# Substitutions in a minibinder against a bacterial GNAT family N-acetyltransferase

Target, a bacterial GNAT family N-acetyltransferase: MWPDKDLSFVQLEEDVDGHHFGLYVGNVLVTVISLFVEDNRAQFRKFATLRQEQGKGYGSKLLEFTLQEAQRRGAVTVWCNARASKVAFYRKFGLQPTDSVFRKAGVDYVILEKALI

Starting binder: QNYPLRFAKLSEREMNILFLHNLYQQSGMSFKEFRESAKDIRDELGGEFSVKEIIEILDDLKKEKNLKD

Structure prediction before any mutation:
């Protein structure tokens, strides 16, 4: 079942699609995020909060949970592709812009990165 | 008014439905126009689903939320 210490082989079965988390308020799923961990690096994607529930701190709570999960799973670095307009939000969590920028579907992105310790 | 908060592990499909709902709400497009942008949506989702699968998820979303074209 678990080949001798080959984590990439194990990850092909369970972690290829990543770890997906949500935050419910009552019965309503209001925020989601996907976390991918490979070796000592983690990436999060698809971080979204329902528009009617934005500005209430739910995104912040789920992102903090996700960063703790990345660290618990052995990551020493976390990164994401962020819309340039959202960089200020992510900096509050210690994610800093890198020199990597790109444009996709008319939207400017920057890669942000945080050291986990 | 203050419902309990609960963290949960989701399937990728459950996560994608919420994500697509949020993208649609922010798009300013009709549902028909948004659905026609499925290639861009595929790219936003990291290319893990085909355009056909994205359209199936959007059609489920339309029914679940009673959306108009």
């Amino acid at each position: 079942m678990w080949p001798d210490k080959d984590l990439s082989f194990v990850q092909l079965e369970e972690d290829v699609d990543g770890h997906h988390f949500g935050l419910y308020v009552g019965n309503v799923l209001v925020t989601v995020i996907s976390l991918f961990v490979e070796d000592n690096r983690a990436q999060f994607r698809k971080f979204a909060t329902l528009r009617q529930e934005q500005g209430k701190g739910y995104g912040s709570k789920l992102l903090e949970f996700t960063l703790q999960e990345a660290q618990r799973r052995g990551a020493v670095t976390v990164w994401c592709n962020a819309r340039a307009s959202k960089v200020a939000f992510y900096r509050k969590f210690g994610l800093q812009p890198t020199d990597s920028v790109f444009r996709k579907a008319g939207v400017d992105y920057v890669i942000l990165e945080k050291a986990l310790i | 008014q203050n419902y309990p908060l609960r963290f949960a592990k989701l399937s990728e499909r459950e996560m994608n439905i919420l994500f697509l709902h949020n993208l649609y709400q922010q798009s300013g497009m009709s549902f028909k126009e948004f659905r026609e942008s499925a290639k861009d949506i595929r790219d936003e989702l990291g290319g893990e689903f085909s355009v056909k699968e994205i359209i199936e998820i959007l059609d489920d979303l339309k029914k679940e939320k009673n959306l108009k074209d």

Every structure and binding effect described here comes from computation, and none from experiment.

## The binder's strand, first helix and distal loop

What does R6->I do in the strand of the starting binder?

Prediction: The mutant ranks about the same, so the starting design remains the current lead. Isoleucine keeps the backbone hydrogen bond to target Y24 but gives up arginine's packing against that residue, which apparently contributes little.

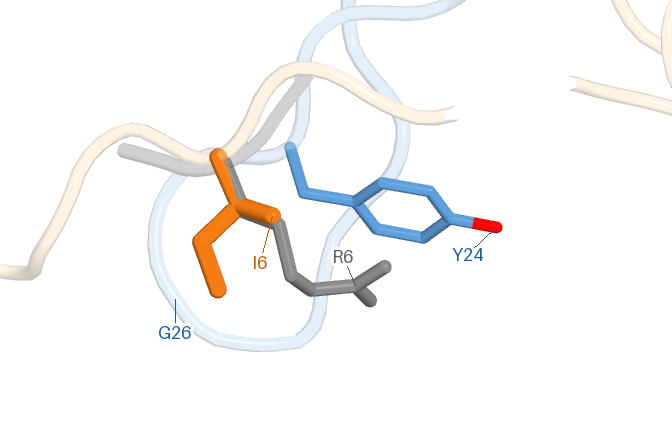
Binder R6->I near target Y24 and G26, with the old side chain gray, the new one orange and target residues blue. These views use one predicted model apiece and draw its polar contacts as dashes; the text goes by what most predictions agree on, which may be fewer bonds.

How does N22->L fare in the binder's first helix?

Prediction: Computed binding holds steady, and the substitution is not kept. Asparagine rests against target A48, whereas leucine reaches target V32 and L50. These nonpolar partners suit it, but binder L10 loses V32 and binder L18 loses L50, so gains and losses may cancel.

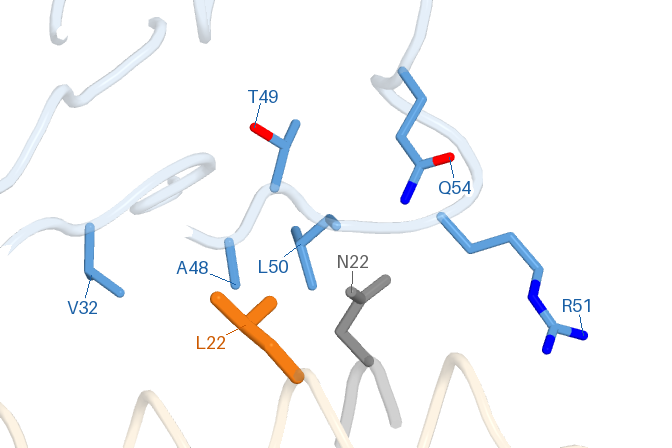
Binder N22->L with target V32, A48, T49 and L50.

One turn along that helix, what comes of Q26->D?

Prediction: This mutant ranks better and becomes the current lead. Glutamine only grazes target Q54, and aspartate only grazes target R51. A negative charge near arginine is plausible chemistry, but such faint contacts do not explain the gain.

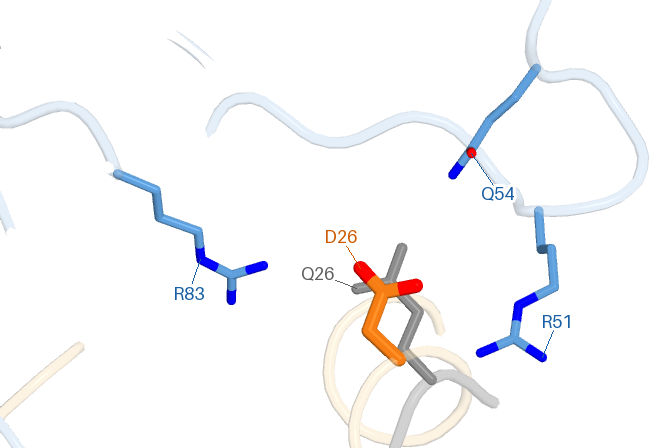
Binder Q26->D near target R51, Q54 and R83.

What happens with E48->Y, in the loop after the binder's second helix?

Prediction: Computed binding goes down, so glutamate stays. It forms a salt bridge with target K46, while tyrosine lies against target R45 and hydrogen-bonds to it. A neutral ring seems a poor replacement for a negative charge beside these basic residues.

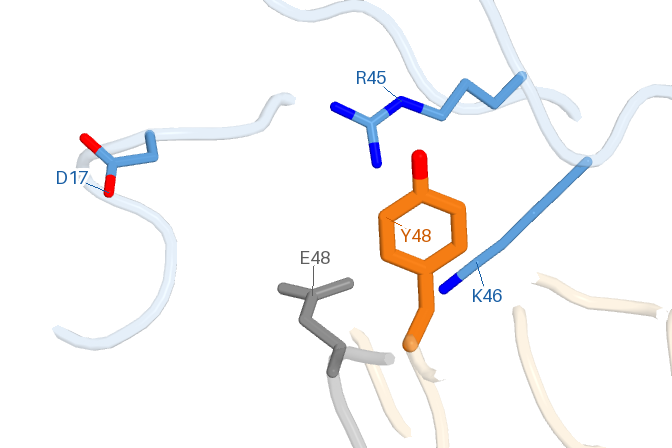
Binder E48->Y with target D17, R45 and K46.

What is the effect of M15->S, early in the first helix?

Prediction: Computed binding goes up, and S15 joins D26 in the current lead. Methionine touches target H20, V32 and K46. Serine retains only H20, while binder L18 gains contact with target A48. The smaller side chain may let the helix settle more comfortably, even though it touches less of the target itself.

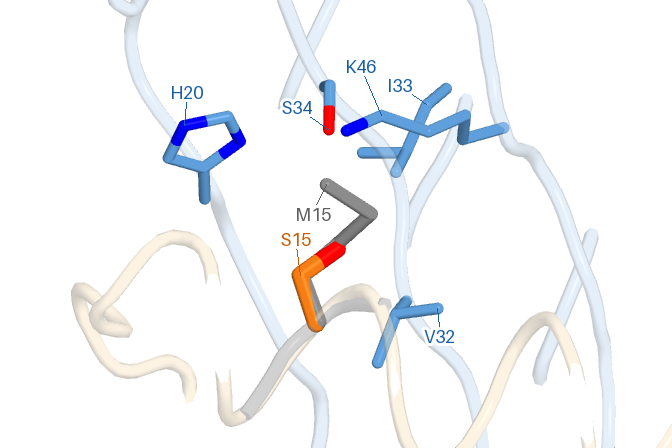
Binder M15->S among target H20, V32, S34 and K46.

How do N22->A in the first helix and E44->K in the second perform together?

Prediction: The pair ranks better, and both are carried forward. Position 22 exchanges contact with target A48 and a hydrogen bond to the target T49 backbone for contact with target L50. Position 44 gives up a salt bridge to target R83 and a backbone hydrogen bond to target K104, instead touching target A105 and bonding through its backbone to target Y109.

Elsewhere, binder F19 reaches target F47 and binder D26 hydrogen-bonds to target Q54, though binder L18 leaves target V30 and A48. Alanine's preference for helices may help, but neither substitution can be credited alone.

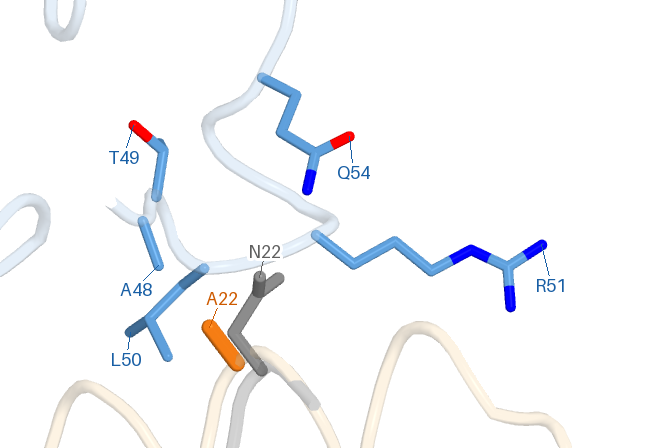
Binder N22->A beside target A48, T49 and L50.

## The paired strands and the surface around target L50

What follows from combining K9->F in the binder's strand with A22->S?

Prediction: The mutant ranks worse and is set aside. Lysine skims target H19, H20 and F21, while phenylalanine settles against F21. Serine trades alanine's nonpolar contact with target L50 for a hydrogen bond to the target T49 backbone. The recently gained links to target F47, Q54 and Y109 disappear, which may account for the decline, although either substitution could be responsible.

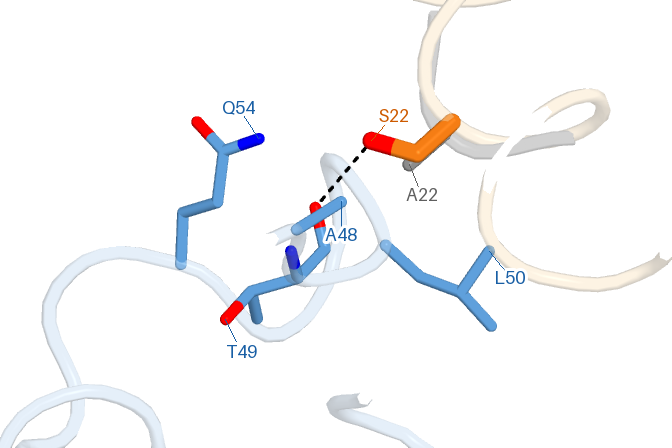
Binder A22->S near target T49, L50 and Q54.

Does D26->G, which removes a side chain from the first helix, change anything?

Prediction: The ranking hardly moves, and aspartate is retained. Glycine loses the hydrogen bond to target Q54 and only brushes target R51. Neither that bond nor the negative charge appears essential, so the earlier gain may owe more to removing glutamine.

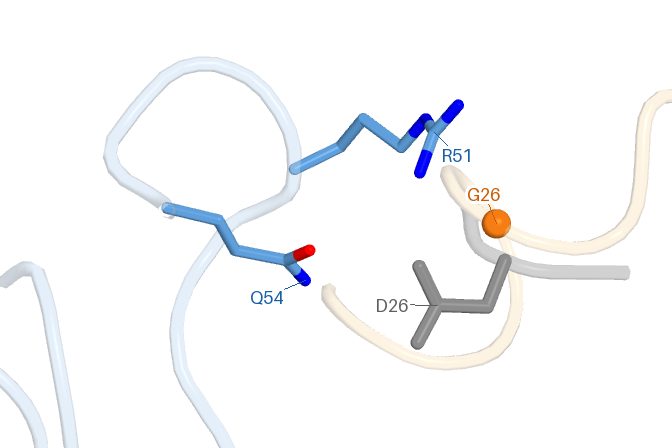
Binder D26->G with target R51 and Q54.

Where does A22->Q rank?

Prediction: It comes out level with the current lead, which keeps alanine. Glutamine lies against target A48 and T49 instead of L50. Binder L18 regains target V30 and A48, while contacts with target T31, F47 and Q54 are lost. This looks like an even exchange, and it suggests that position 22 need not be tiny.

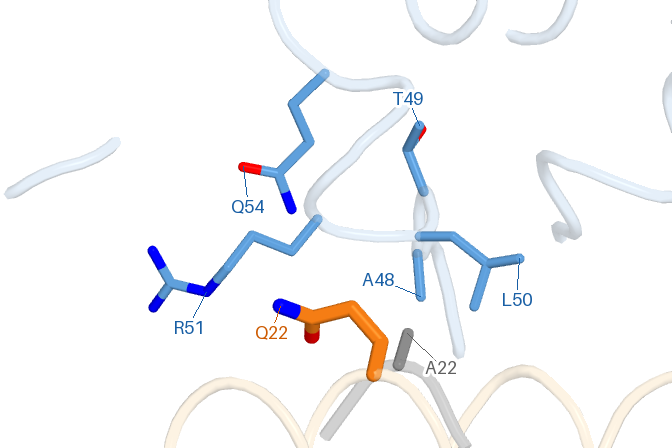
Binder A22->Q beside target A48, T49 and L50.

What if the strand carries both R6->Y and F7->I?

Prediction: Computed binding is essentially unchanged, and neither is adopted. Tyrosine preserves the backbone hydrogen bond and packing with target Y24. Isoleucine loses phenylalanine's contact with target K61 but still meets target L23, L62 and F65. In this pairing, an aliphatic side chain seems adequate for that hydrophobic patch.

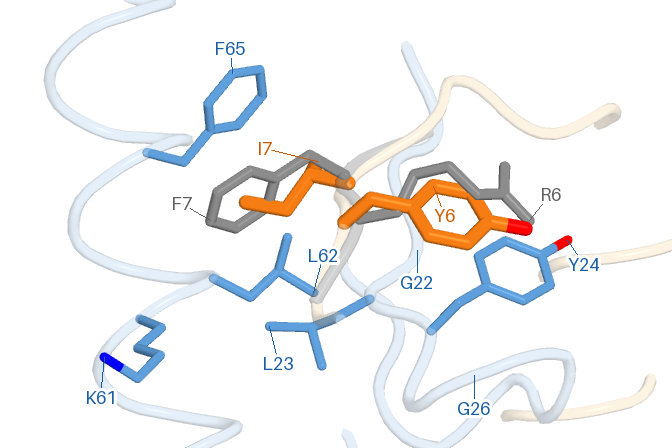
Binder R6->Y and F7->I with target L23, Y24, K61, L62 and F65.

How does the binder respond to A8->Y in its strand plus A22->Y in its first helix?

Prediction: It ranks worse, so both alanines stay. Position 8 keeps its backbone hydrogen bond to target G22 and its contact with target Y24. Binder Y22 spreads beyond target L50 across V30, T31, V32, A48 and T49, and hydrogen-bonds to the target L29 backbone. Meanwhile, binder L18 loses target T31 and L50, and binder F19 loses target F47. The ring may crowd out its helix neighbors, though this mutant does not isolate its effect.

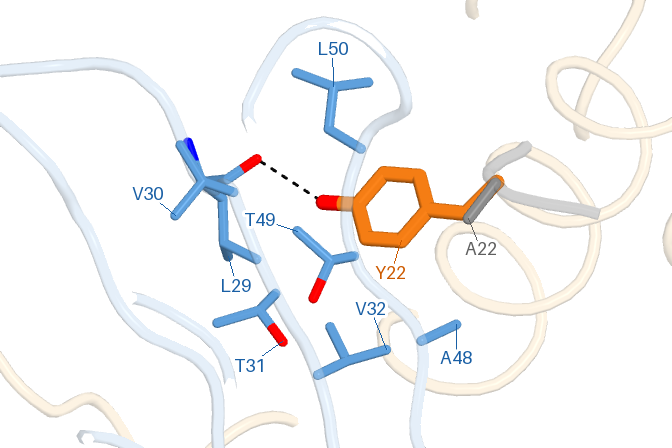
Binder A22->Y among target L29, V30, T31, V32 and L50.

What about A8->F on its own?

Prediction: There is no real change in rank, and the current lead stands. Like alanine, phenylalanine pairs with the target G22 backbone and touches target Y24. Binder K9 gains a hydrogen bond to target H19 as binder R6 loses its packing with Y24. Since a ring fits here, Y22 is the likelier cause of the previous decline.

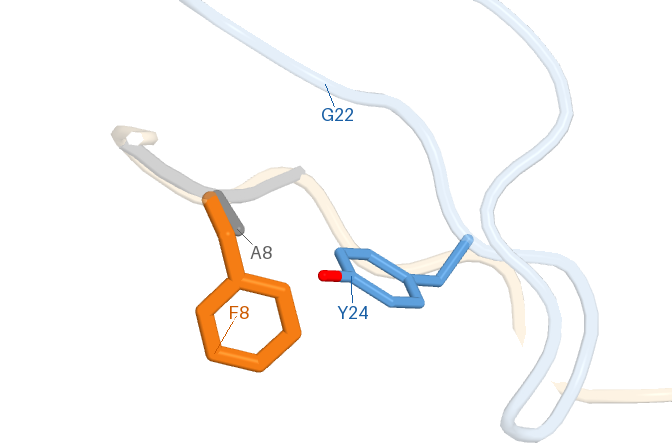
Binder A8->F next to target G22 and Y24.

What does L18->W do in the middle of the first helix?

Prediction: Computed binding goes down, and leucine is kept. Leucine nestles among target L29, T31, V32 and L50. Tryptophan adds target V30, A48 and T49, plus a hydrogen bond to the L29 backbone. However, binder L10, F19 and H21 lose target G22, F47 and L50, respectively. The bulky indole probably wins its contacts at the expense of the surrounding fit.

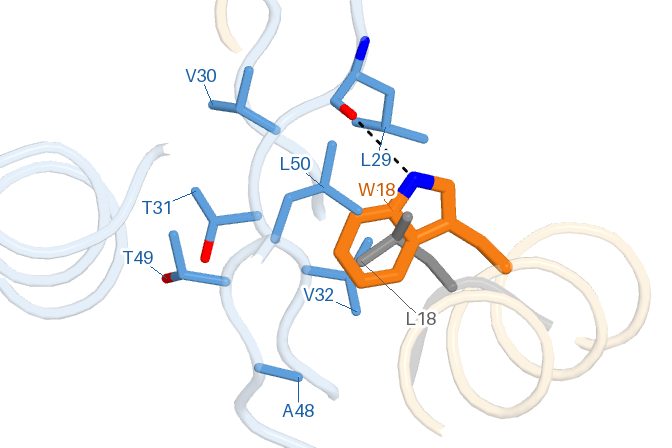
Binder L18->W amid target L29, T31, V32, A48 and L50.

## The polar rim and the strand edge

How does Q25->R fare, late in the first helix?

Prediction: The mutant ranks alongside the current lead and is not taken up. Glutamine lies against target R51 and hydrogen-bonds with both R51 and Q52, whereas arginine scarcely reaches R51. These bonds may be worth little overall, as is common where water competes for polar groups.

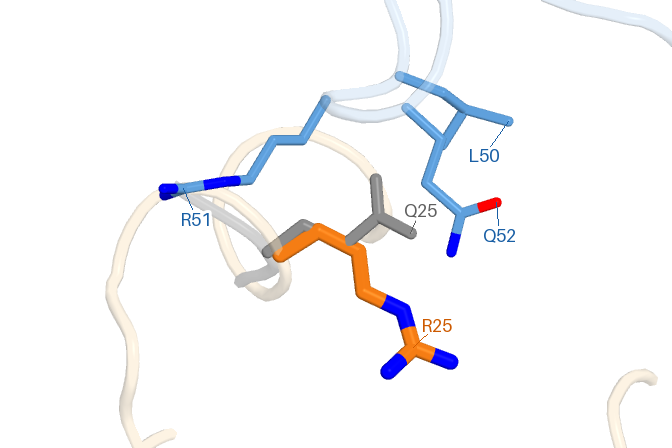
Binder Q25->R near target L50, R51 and Q52.

What results when F7->I is paired with A8->V in the strand?

Prediction: This combination ranks worse and is dropped. Isoleucine again loses target K61, while valine keeps alanine's contacts with target G22 and Y24. Farther away, the links from binder F19 to target F47 and from binder K44 to target Y109 vanish. Because F7->I is tolerated beside R6->Y, valine or the adjacent beta-branched pair may be at fault, but the local contacts do not settle it.

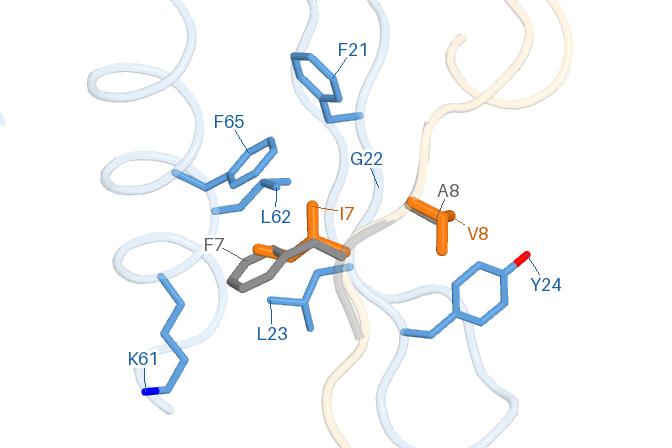
Binder F7->I and A8->V with target G22, L23, Y24, K61 and F65.

Does P4->L, in the loop before the strand, make a difference?

Prediction: Computed binding stays about where it is, and proline remains. Both residues make the same backbone hydrogen bond with target G26, which is probably why the side chain matters little.

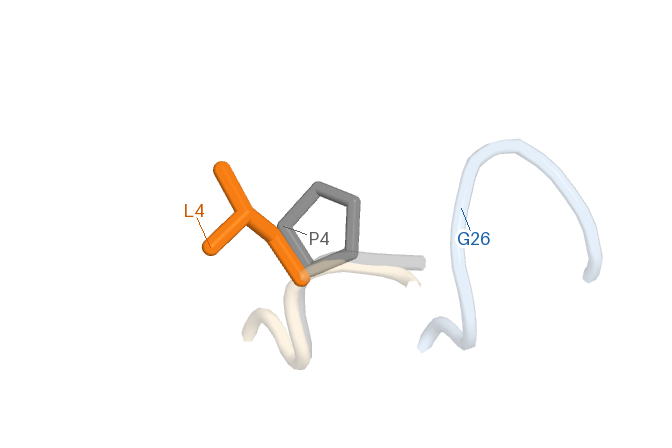
Binder P4->L beside target G26.

Back in the first helix, how does D26->S compare?

Prediction: The two rank about equally, so the current lead keeps aspartate. Serine loses the hydrogen bond to target Q54 and sits at the fringe of target R51 and Q54. With aspartate, glycine and serine all comparable, shortness may matter more here than charge.

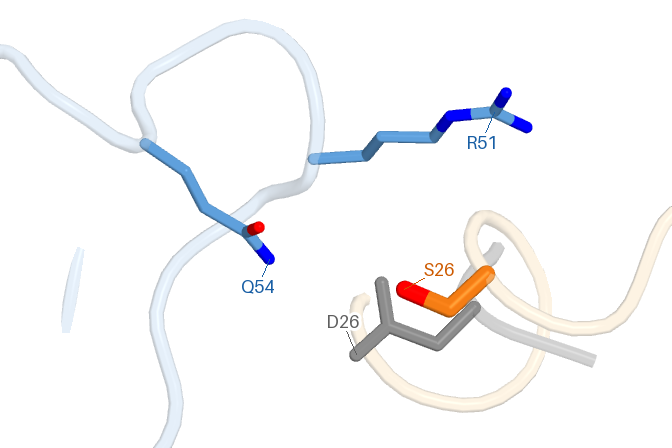
Binder D26->S near target R51 and Q54.

What is the outcome of E48->Q in the distal loop?

Prediction: The mutant ranks worse, and glutamate stays. Glutamine is similar in size but uncharged, and salt bridges to target R45 and K46 fade to glancing contacts. Links to target F47 and Y109 also go. Together with the tyrosine result, this points to negative charge as the useful feature at binder position 48.

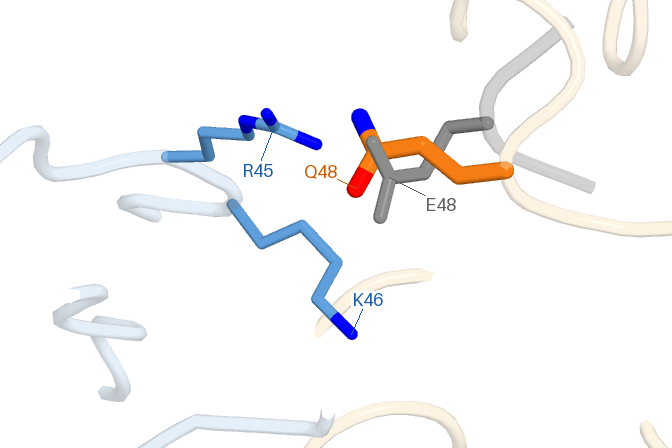
Binder E48->Q with target R45 and K46.

What do Q25->I in the first helix and F49->N in the distal loop do together?

Prediction: Computed binding goes down, and neither is kept. Isoleucine still touches target R51 but loses the hydrogen bonds to R51 and Q52. Asparagine hardly reaches target K46, against which phenylalanine rests. Contacts with target F47, Q54 and Y109 are lost too. Since Q25->R sheds the same hydrogen bonds at no evident cost, losing F49 is the likelier cause, though it is not tested alone.

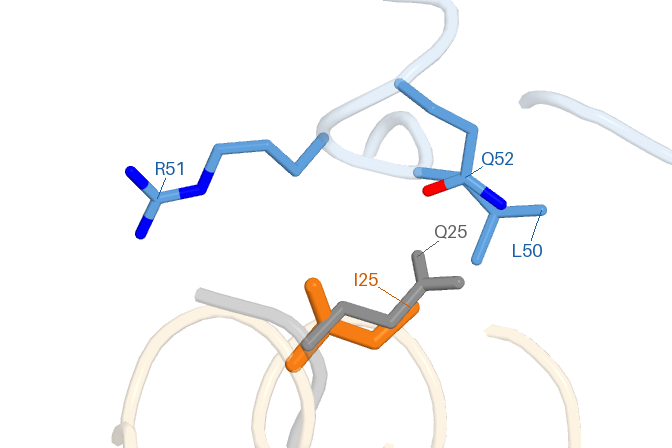
Binder Q25->I beside target L50, R51 and Q52.

## The interface as a whole

The best design carries M15->S, N22->A, Q26->D and E44->K. It ranks far better than the start, and its interface is predicted with confidence.

Final binder: QNYPLRFAKLSERESNILFLHALYQDSGMSFKEFRESAKDIRDKLGGEFSVKEIIEILDDLKKEKNLKD

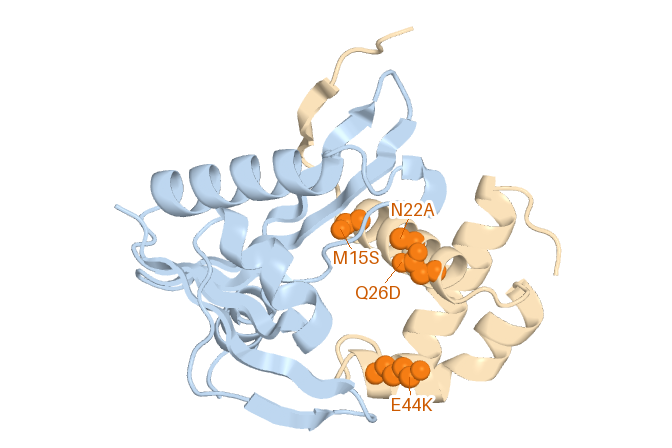
The final complex, with the target pale blue, the binder pale orange and side chains that differ from the start as orange spheres.

The predictions favor a binder whose backbone at positions 4, 6, 8 and 10 pairs with target G26, Y24, G22 and H20. Side chains at binder positions 4, 6 and 8 have some freedom. Hydrophobic binder L5 and F7 cover the patch around target L23, V25, Y58, L62 and F65, while binder L10 lies against target F21 and L29.

In the binder's first helix, the models favor a small serine at 15, a medium nonpolar residue at 18 and a short residue at 26, with F19 resting along target K46, F47 and A48. Alanine at 22 does well together with lysine at 44, and glutamine at 22 is comparable. In the distal loop, they favor a negative charge at 48 facing target R45 and K46, probably supported by phenylalanine at 49.

The predictions argue against neutralizing binder E48, placing tryptophan at 18 and, less certainly, placing tyrosine at 22. The pairs K9->F with A22->S, F7->I with A8->V, and Q25->I with F49->N are also disfavored. On this target's modelled surface, a side chain that leaves its neighbors well seated tends to rank better than one that spreads widely and displaces them.